# Refining a minibinder against a DinB-like domain-containing protein

The target, a DinB-like domain-containing protein: MILTSIGSYPDAMDQQARSLHGPWRLNPQSWSVTEYVCHVSDSLRTWAERMIGVVVTGTTDVDSFSPDELATARRYGASTLTGALWGLRKASQEWVEAFSSVRDPHSILIHRVRGPQSILEIARGNEHDALHHLWDLSRIQETCVTTD

The starting minibinder, 74 residues long: MLSREEALYELEYFLPEMLEALDAVAGGDPVTPSKSSDYDGPSSPVDPIFRTVEDVERELAEYVRFIERLLRSQ

The two are predicted to dock like this:
Amino acid sequence: MILTSIGSYPDAMDQQARSLHGPWRLNPQSWSVTEYVCHVSDSLRTWAERMIGVVVTGTTDVDSFSPDELATARRYGASTLTGALWGLRKASQEWVEAFSSVRDPHSILIHRVRGPQSILEIARGNEHDALHHLWDLSRIQETCVTTD
Amino acid sequence: MLSREEALYELEYFLPEMLEALDAVAGGDPVTPSKSSDYDGPSSPVDPIFRTVEDVERELAEYVRFIERLLRSQ
Repeated sequence: MILTSIGSYPDAMDQQARSLHGPWRLNPQSWSVTEYVCHVSDSLRTWAERMIGVVVTGTTDVDSFSPDELATARRYGASTLTGALWGLRKASQEWVEAFSSVRDPHSILIHRVRGPQSILEIARGNEHDALHHLWDLSRIQETCVTTD
Repeated sequence: MLSREEALYELEYFLPEMLEALDAVAGGDPVTPSKSSDYDGPSSPVDPIFRTVEDVERELAEYVRFIERLLRSQ
């Protein structure tokens, strides 16, 4: 049940994005709408690859990276919202397939910074991240559509 | 898109993070919001730092209202 929300997340994001403009942001220091979508796409894709790594190689240790450094290195700000939403749909599909391939969701991955987490705990965190960033878009909408 | 069960699950995930933030700011330690955007590192992109109990309470209230809106959109 929880995990169907990641599968449906691209549709929710498409609905939210209909009232948004890709370059909108809460302030100059925060991510834009497009950058948030790119971030969630890369987060889902990265965790999908980590889960597949367990299935294919038995690798449980995963490295850390900075999301902000990745956003810069991959030039999220240069993407279009339409392209970012398309990429999100692909990343969501990859994530669902990867999670479905895991035999035991209580298997442990060891993140360099966060420590040991079960795949089920990781999946719950991935759902929270996606939902939280949907909230970030709603805050941008409330700020940028109004004169406040 | 969000069922009642999914909403309760999300709140159960979110509340402990907010309670930890509340305890820290009450003790005088500013905290970054408990936002999942830094799953892969110690830093979060440009999120506000919670410095007061009011900051934490405002964030929690806004998130609860957001979840309620998703429930009503079913």

The site centers on a target helix that presents Arg124, His128, Leu131, His132 and Trp135. The binder's first helix lies against one end of this stretch, while its second covers the other and forms salt bridges with target Arg139 and Glu142. A long binder loop reaches neighboring target residues, including Arg114.

None of these binders has been made or assayed; all structures and binding effects are computed. Each mutant is compared with the baseline, the best design so far, and every replacement is in the binder.

## E6P, E10R and L70H

Binder Glu10 hydrogen-bonds to target His128 and rests against target Leu131, while Glu6 and Leu70 only graze the target. This mutant is predicted to bind less tightly than the baseline and is dropped.

No reliable bound arrangement emerges. Proline may disturb the first helix, or arginine may be a poor partner for the histidine, but the effects cannot be separated.

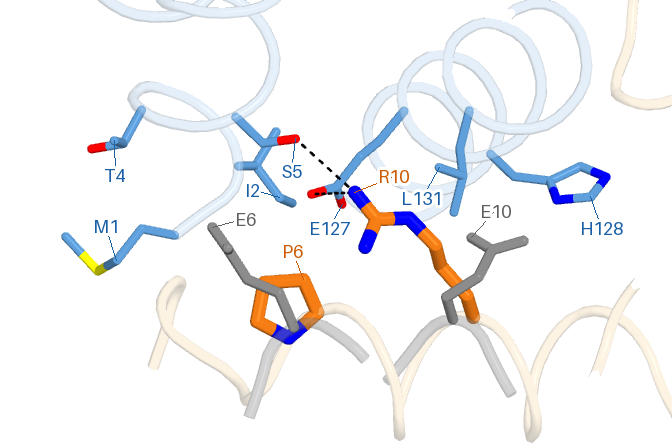
E10R and E6P near target Met1, His128 and Leu131, with old side chains in gray, new ones in orange and target residues in blue. Here and below, any dashes link polar atoms that lie close in one sampled model; a bond that most other predictions lack is treated as absent in the text.

## Y9A

Tyr9, in the binder's first helix, touches target Ile2 and hydrogen-bonds to target Arg124. Incorporating Y9A is expected to boost affinity, and the mutant becomes the baseline.

Alanine only brushes target Arg124, so the contacts do not explain the gain. Perhaps the bulky ring costs more to accommodate than its interactions repay, or alanine steadies the helix.

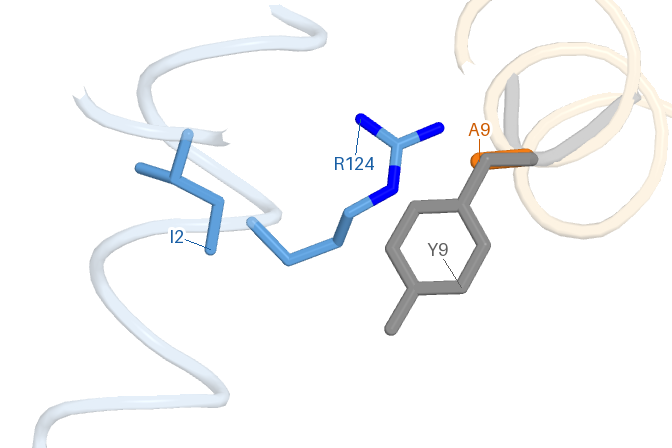
Y9A beside target Ile2 and Arg124.

## E6Q, Y13S and S44V

Binder Glu6 touches target Met1 and sits near the similarly charged target Glu127. Binder Tyr13 covers target Arg124, Gly125 and His128, while Ser44 in the binder's loop makes only faint contact. The computed consequence for complex formation is a loss, so the baseline stays.

The mutant has no convincing placement. A likely cause is that serine cannot cover the surface that the tyrosine ring does.

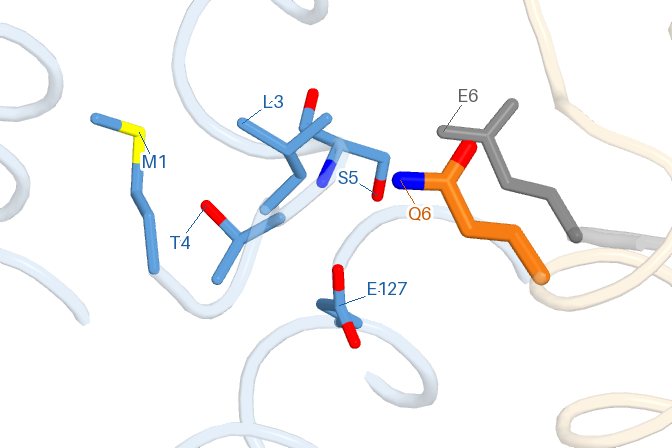
E6Q near target Met1, Ser5 and Glu127.

## D40E, V46I and F66E

In the binder's loop, Asp40 forms a salt bridge with target Arg50, and Val46 meets target Ser30 and Trp31. Phe66, in the second helix, nestles among target Leu131, Leu134, Trp135 and Ser138. In short, predicted binding is far worse, and the mutant is discarded.

Its position on the target is unresolved. Putting a charge into a largely hydrophobic patch is the most plausible problem, though the two conservative loop replacements may contribute.

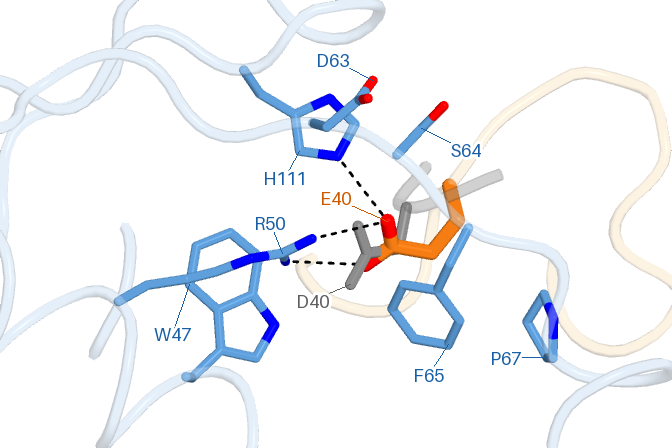
D40E near target Arg50, Phe65 and His111.

## Y63K and F66V

Binder Tyr63 lies against target His132 and Trp135, next to the patch that binder Phe66 covers. Relative to the baseline, this pair sharply lowers modelled affinity and is not kept.

No dependable complex is found. Both rings flanking target Trp135 are gone, and flexible, charged lysine and short valine probably cannot supply their broad surfaces.

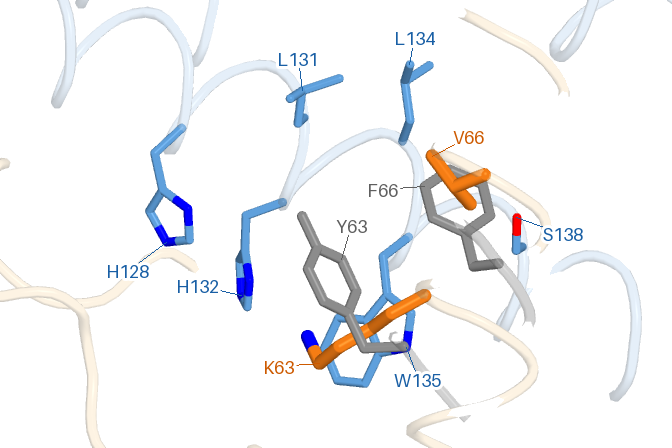
F66V and Y63K around target Leu131, His132, Leu134 and Trp135.

## Y13L and Y63M

Binder Tyr13 spans target Arg124, Gly125 and His128, and binder Tyr63 meets target His132 and Trp135. These replacements are predicted to render the binder less potent at binding, so the baseline holds.

The new contacts cannot be assigned. Leucine and methionine are both hydrophobic, which suggests that at least one position needs something more, such as a flat ring or a hydroxyl.

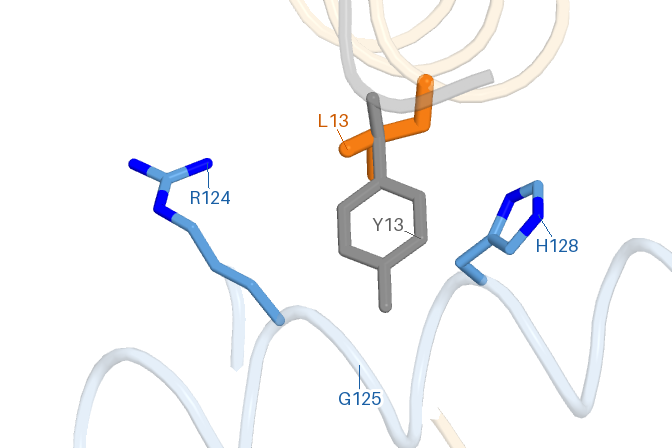
Y13L beside target Arg124, Gly125 and His128.

## S37A

Ser37, in the binder's loop, lightly touches target Pro67, Arg114 and Asp129. The S37A mutant is predicted to bind about as tightly as the baseline and is not carried forward.

Alanine settles against target Trp47, and its backbone hydrogen-bonds to target Arg114. Binder Asp40 also gains a hydrogen bond to target Ser64. Extra contacts need not add up to a better design.

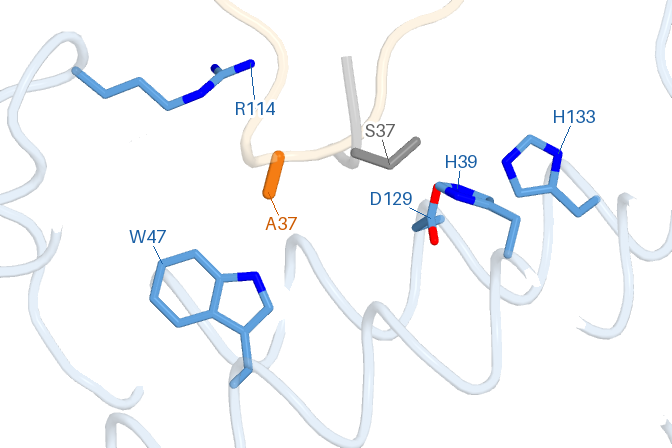
S37A near target Trp47, Arg114 and Asp129.

## P45S

Pro45, further along the binder's loop, leans on target Asp68. Incorporating P45S is expected to leave affinity essentially unaltered, and proline stays.

Serine meets target Trp31 instead, while binder Val46 loses touch with target Ser30. The loop seems to trade one modest set of contacts for another.

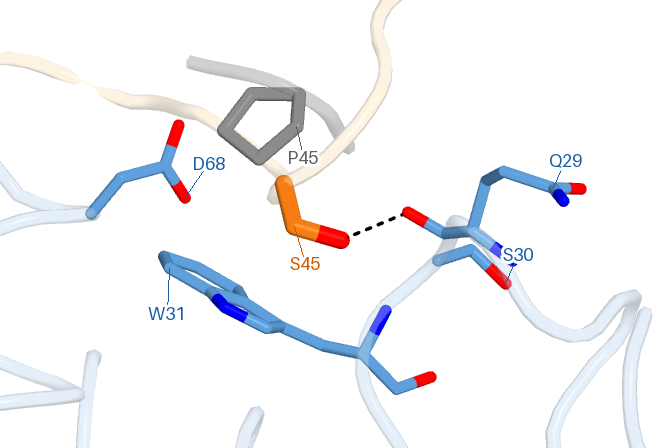
P45S near target Ser30, Trp31 and Asp68.

## E5Y, Y13N and P45L

In the binder, Glu5 grazes target Met1, Tyr13 covers the surface around target Gly125, and Pro45 touches target Asp68. For complex formation, the prediction is a loss, and the mutant is set aside.

No clear binding mode appears. Serine, leucine and asparagine at position 13 have now all accompanied setbacks. That points to the tyrosine, although it is never replaced alone.

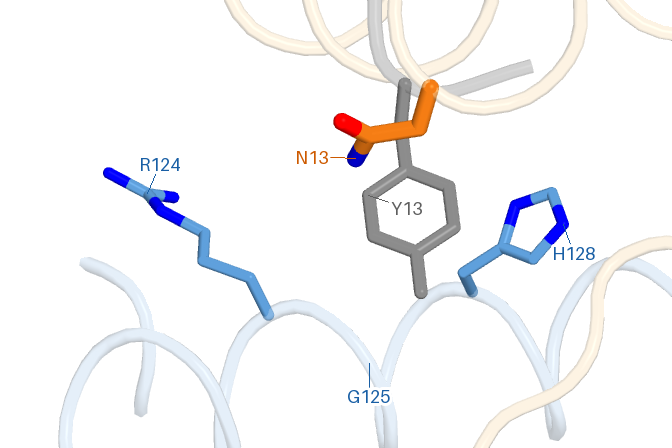
Y13N beside target Arg124, Gly125 and His128.

## Y39P

Binder loop residue Tyr39 lies against target Arg114 and makes a backbone hydrogen bond to it. In a word, the predicted effect is neutral, and the baseline is unchanged.

Proline makes no lasting contact with the target. Unlike the aromatic residues suspected above, this tyrosine appears dispensable.

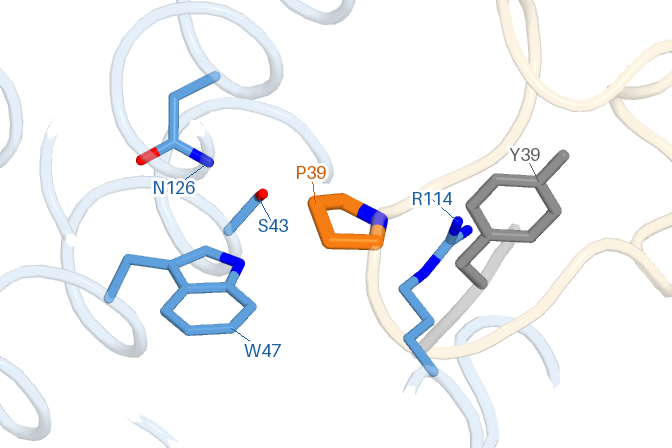
Y39P near target Trp47 and Arg114.

## S36L

Ser36, in the binder's loop, sits against target Asp129. S36L keeps computed affinity at about the baseline level and is not adopted here.

Leucine just reaches target His128 and His132, and binder Asp40 gains a backbone hydrogen bond to target His111. The larger side chain apparently finds no pocket to fill.

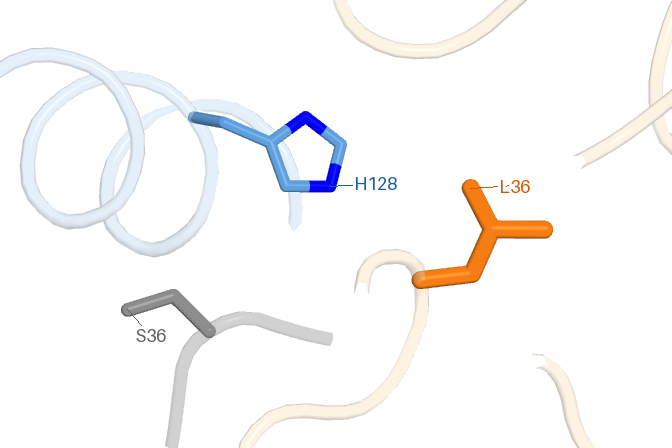
S36L near target His128, with the old binder laid onto the new pose.

## D38Q

Binder loop residue Asp38 has only a glancing contact with target Arg114. D38Q is predicted to leave the binder about equally potent at binding, so aspartate remains.

Glutamine finds no steady partner, and binder Val46 again parts from target Ser30. The negative charge at position 38 seems to contribute little.

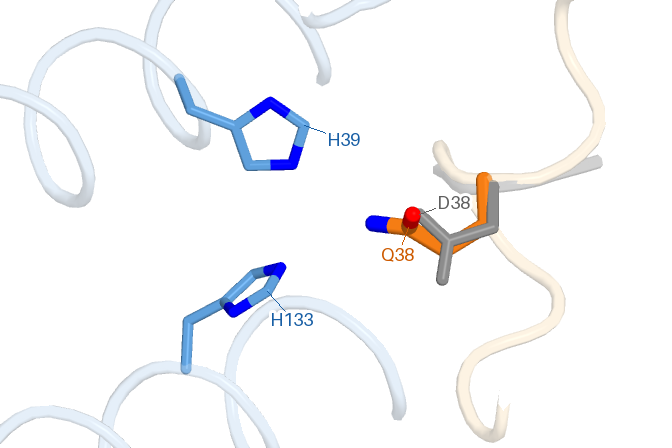
D38Q with target His39 and His133.

## E10D, K35E and E62D

Binder Glu10 hydrogen-bonds to target His128 and touches target Leu131. Lys35 in the binder's loop has no stable contact, and Glu62 in its second helix skims target Trp135 and Arg139. This mutant is predicted to bind more tightly, and all three replacements enter the baseline.

Binder Asp10 keeps the same contacts with a shorter side chain, while Glu35 stays free and Asp62 remains peripheral. The binder shifts: its Met1 and Asp40 gain backbone hydrogen bonds to target Ser8 and Arg114, respectively, and its Tyr63 reaches target His128. Binder Phe66 and Ile67 leave target Leu131. The shorter acid may encourage this new seating, but no replacement can be credited individually.

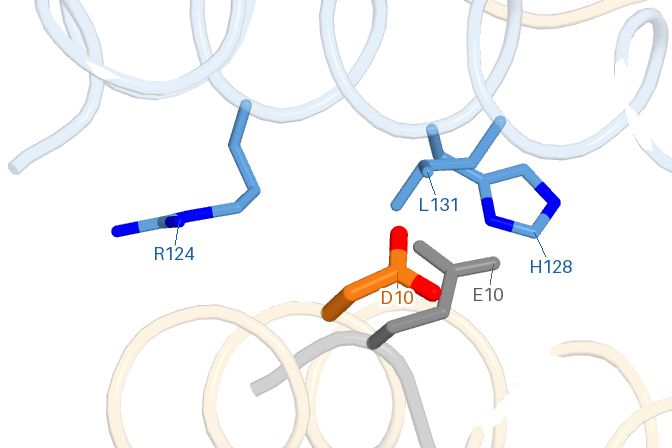
E10D beside target Arg124, His128 and Leu131.

## Y63F

Binder Tyr63 now lies against target His128 and Trp135 and hydrogen-bonds to the histidine. Incorporating Y63F is expected to reduce affinity, so tyrosine is retained.

Phenylalanine preserves both ring contacts but loses the hydrogen bond. Because only the hydroxyl is removed, that bond probably matters. Binder Phe66 and Ile67 regain target Leu131, which evidently does not compensate.

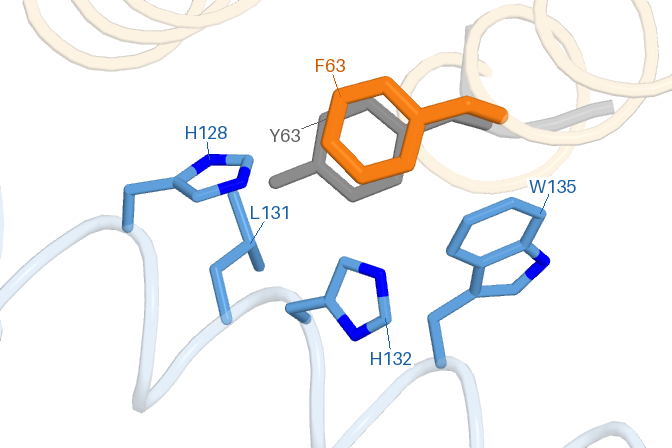
Y63F among target His128, Leu131, His132 and Trp135.

## E6Q, F14I and D38N

In the binder's first helix, Glu6 touches target Met1 and Phe14 touches target His128. Binder Asp38 skirts target Ser64, Phe65 and Ser66. The modelled consequence for complex formation is a gain, making this mutant the baseline.

Binder Gln6 meets target Ser5, Ile14 maintains the histidine contact, and Asn38 lightly brushes target Phe65 through Asp68. Binder Ile67 returns to target Leu131. Removing two negative charges may ease repulsion from acidic target residues, though the three effects are not separated.

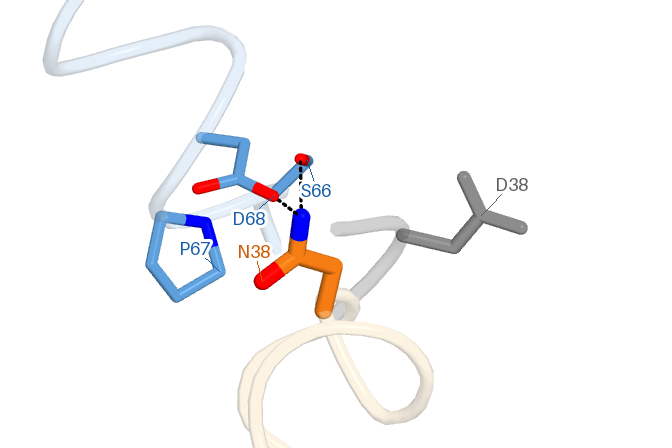
D38N near target Ser66, Pro67 and Asp68.

## S36L and E59Y

Binder Ser36 now has no persistent target contact. Glu59, in the binder's second helix, touches target Trp135 and forms a salt bridge with target Arg139. Summed up in a word, predicted binding is better, and both replacements are carried forward.

The binder shifts again. Its Tyr59 gives up the salt bridge but lies against target Trp135 and hydrogen-bonds to target His132. Binder Leu36 has no steady contact, and S36L was neutral earlier, so tyrosine is the likelier contributor. That comparison used a different baseline, however, and does not settle the question.

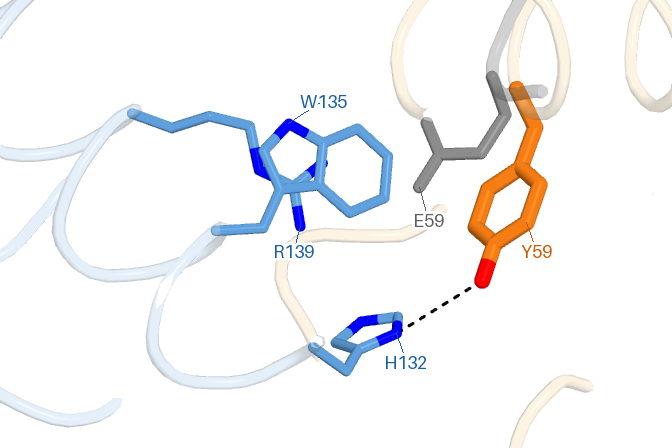
E59Y beside target His132, Trp135 and Arg139.

## D10Y

Binder Asp10 hydrogen-bonds to target His128 and sits against target Leu131. Against the baseline, D10Y greatly lowers predicted affinity and is rejected.

No trustworthy bound structure results. With arginine also appearing in an unsuccessful mutant, this position probably suits a compact acid better than a bulky side chain.

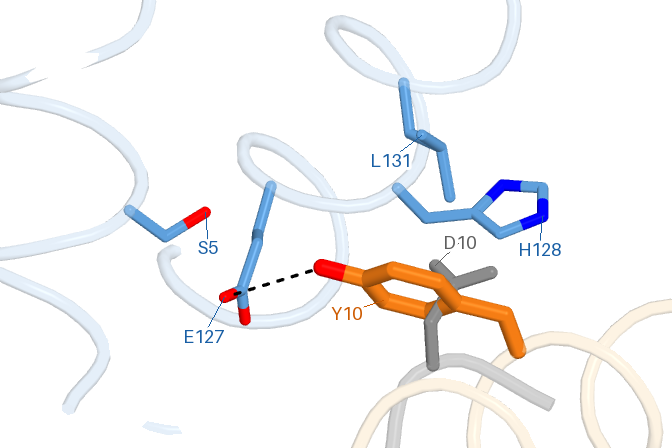
D10Y near target Ser5, Glu127, His128 and Leu131.

## The resulting design

The best design overall is the baseline reached with S36L and E59Y, which also carries E6Q, Y9A, E10D, F14I, K35E, D38N and E62D. It is predicted to be far better than the starting binder, although confidence in its modelled interface is only moderate.

Its sequence: MLSREQALADLEYILPEMLEALDAVAGGDPVTPSELSNYDGPSSPVDPIFRTVEDVERYLADYVRFIERLLRSQ

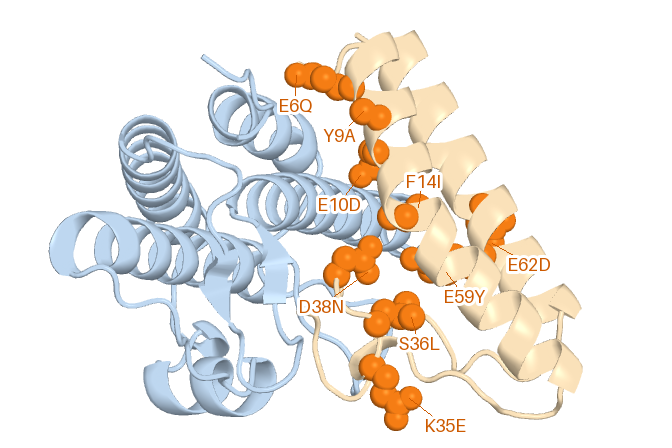
The final complex, with the target in pale blue, the binder in pale orange and side chains that differ from the start as orange spheres.

## What this target wants from a binder

The predictions favor a binder that covers the target helix from Arg124 to Trp135 with rings and offers hydrogen bonds to its histidines. In the binder's first helix, that means a small acid at position 10 and probably tyrosine at 13. Alanine is preferred to tyrosine at 9, and isoleucine is accepted at 14.

In the binder's second helix, the favored set is Tyr63 bonding to target His128, Tyr59 bonding to target His132, and Phe66 and Ile67 covering the hydrophobic patch around target Leu131. Of these, only the hydroxyl of Tyr63 is isolated by a single replacement. Binder Asp40, Asp47 and Arg69 add salt bridges to target Arg114, Arg139 and Glu142, respectively, but their individual worth is untested.

The predictions argue against bulk at binder position 10, against losing the hydroxyl at 63 and, less directly, against giving up the rings at 13 and 66. Single replacements at loop positions 36 to 39 and 45 make little difference, so the most promising place to refine the fit is where the two binder helices meet the target.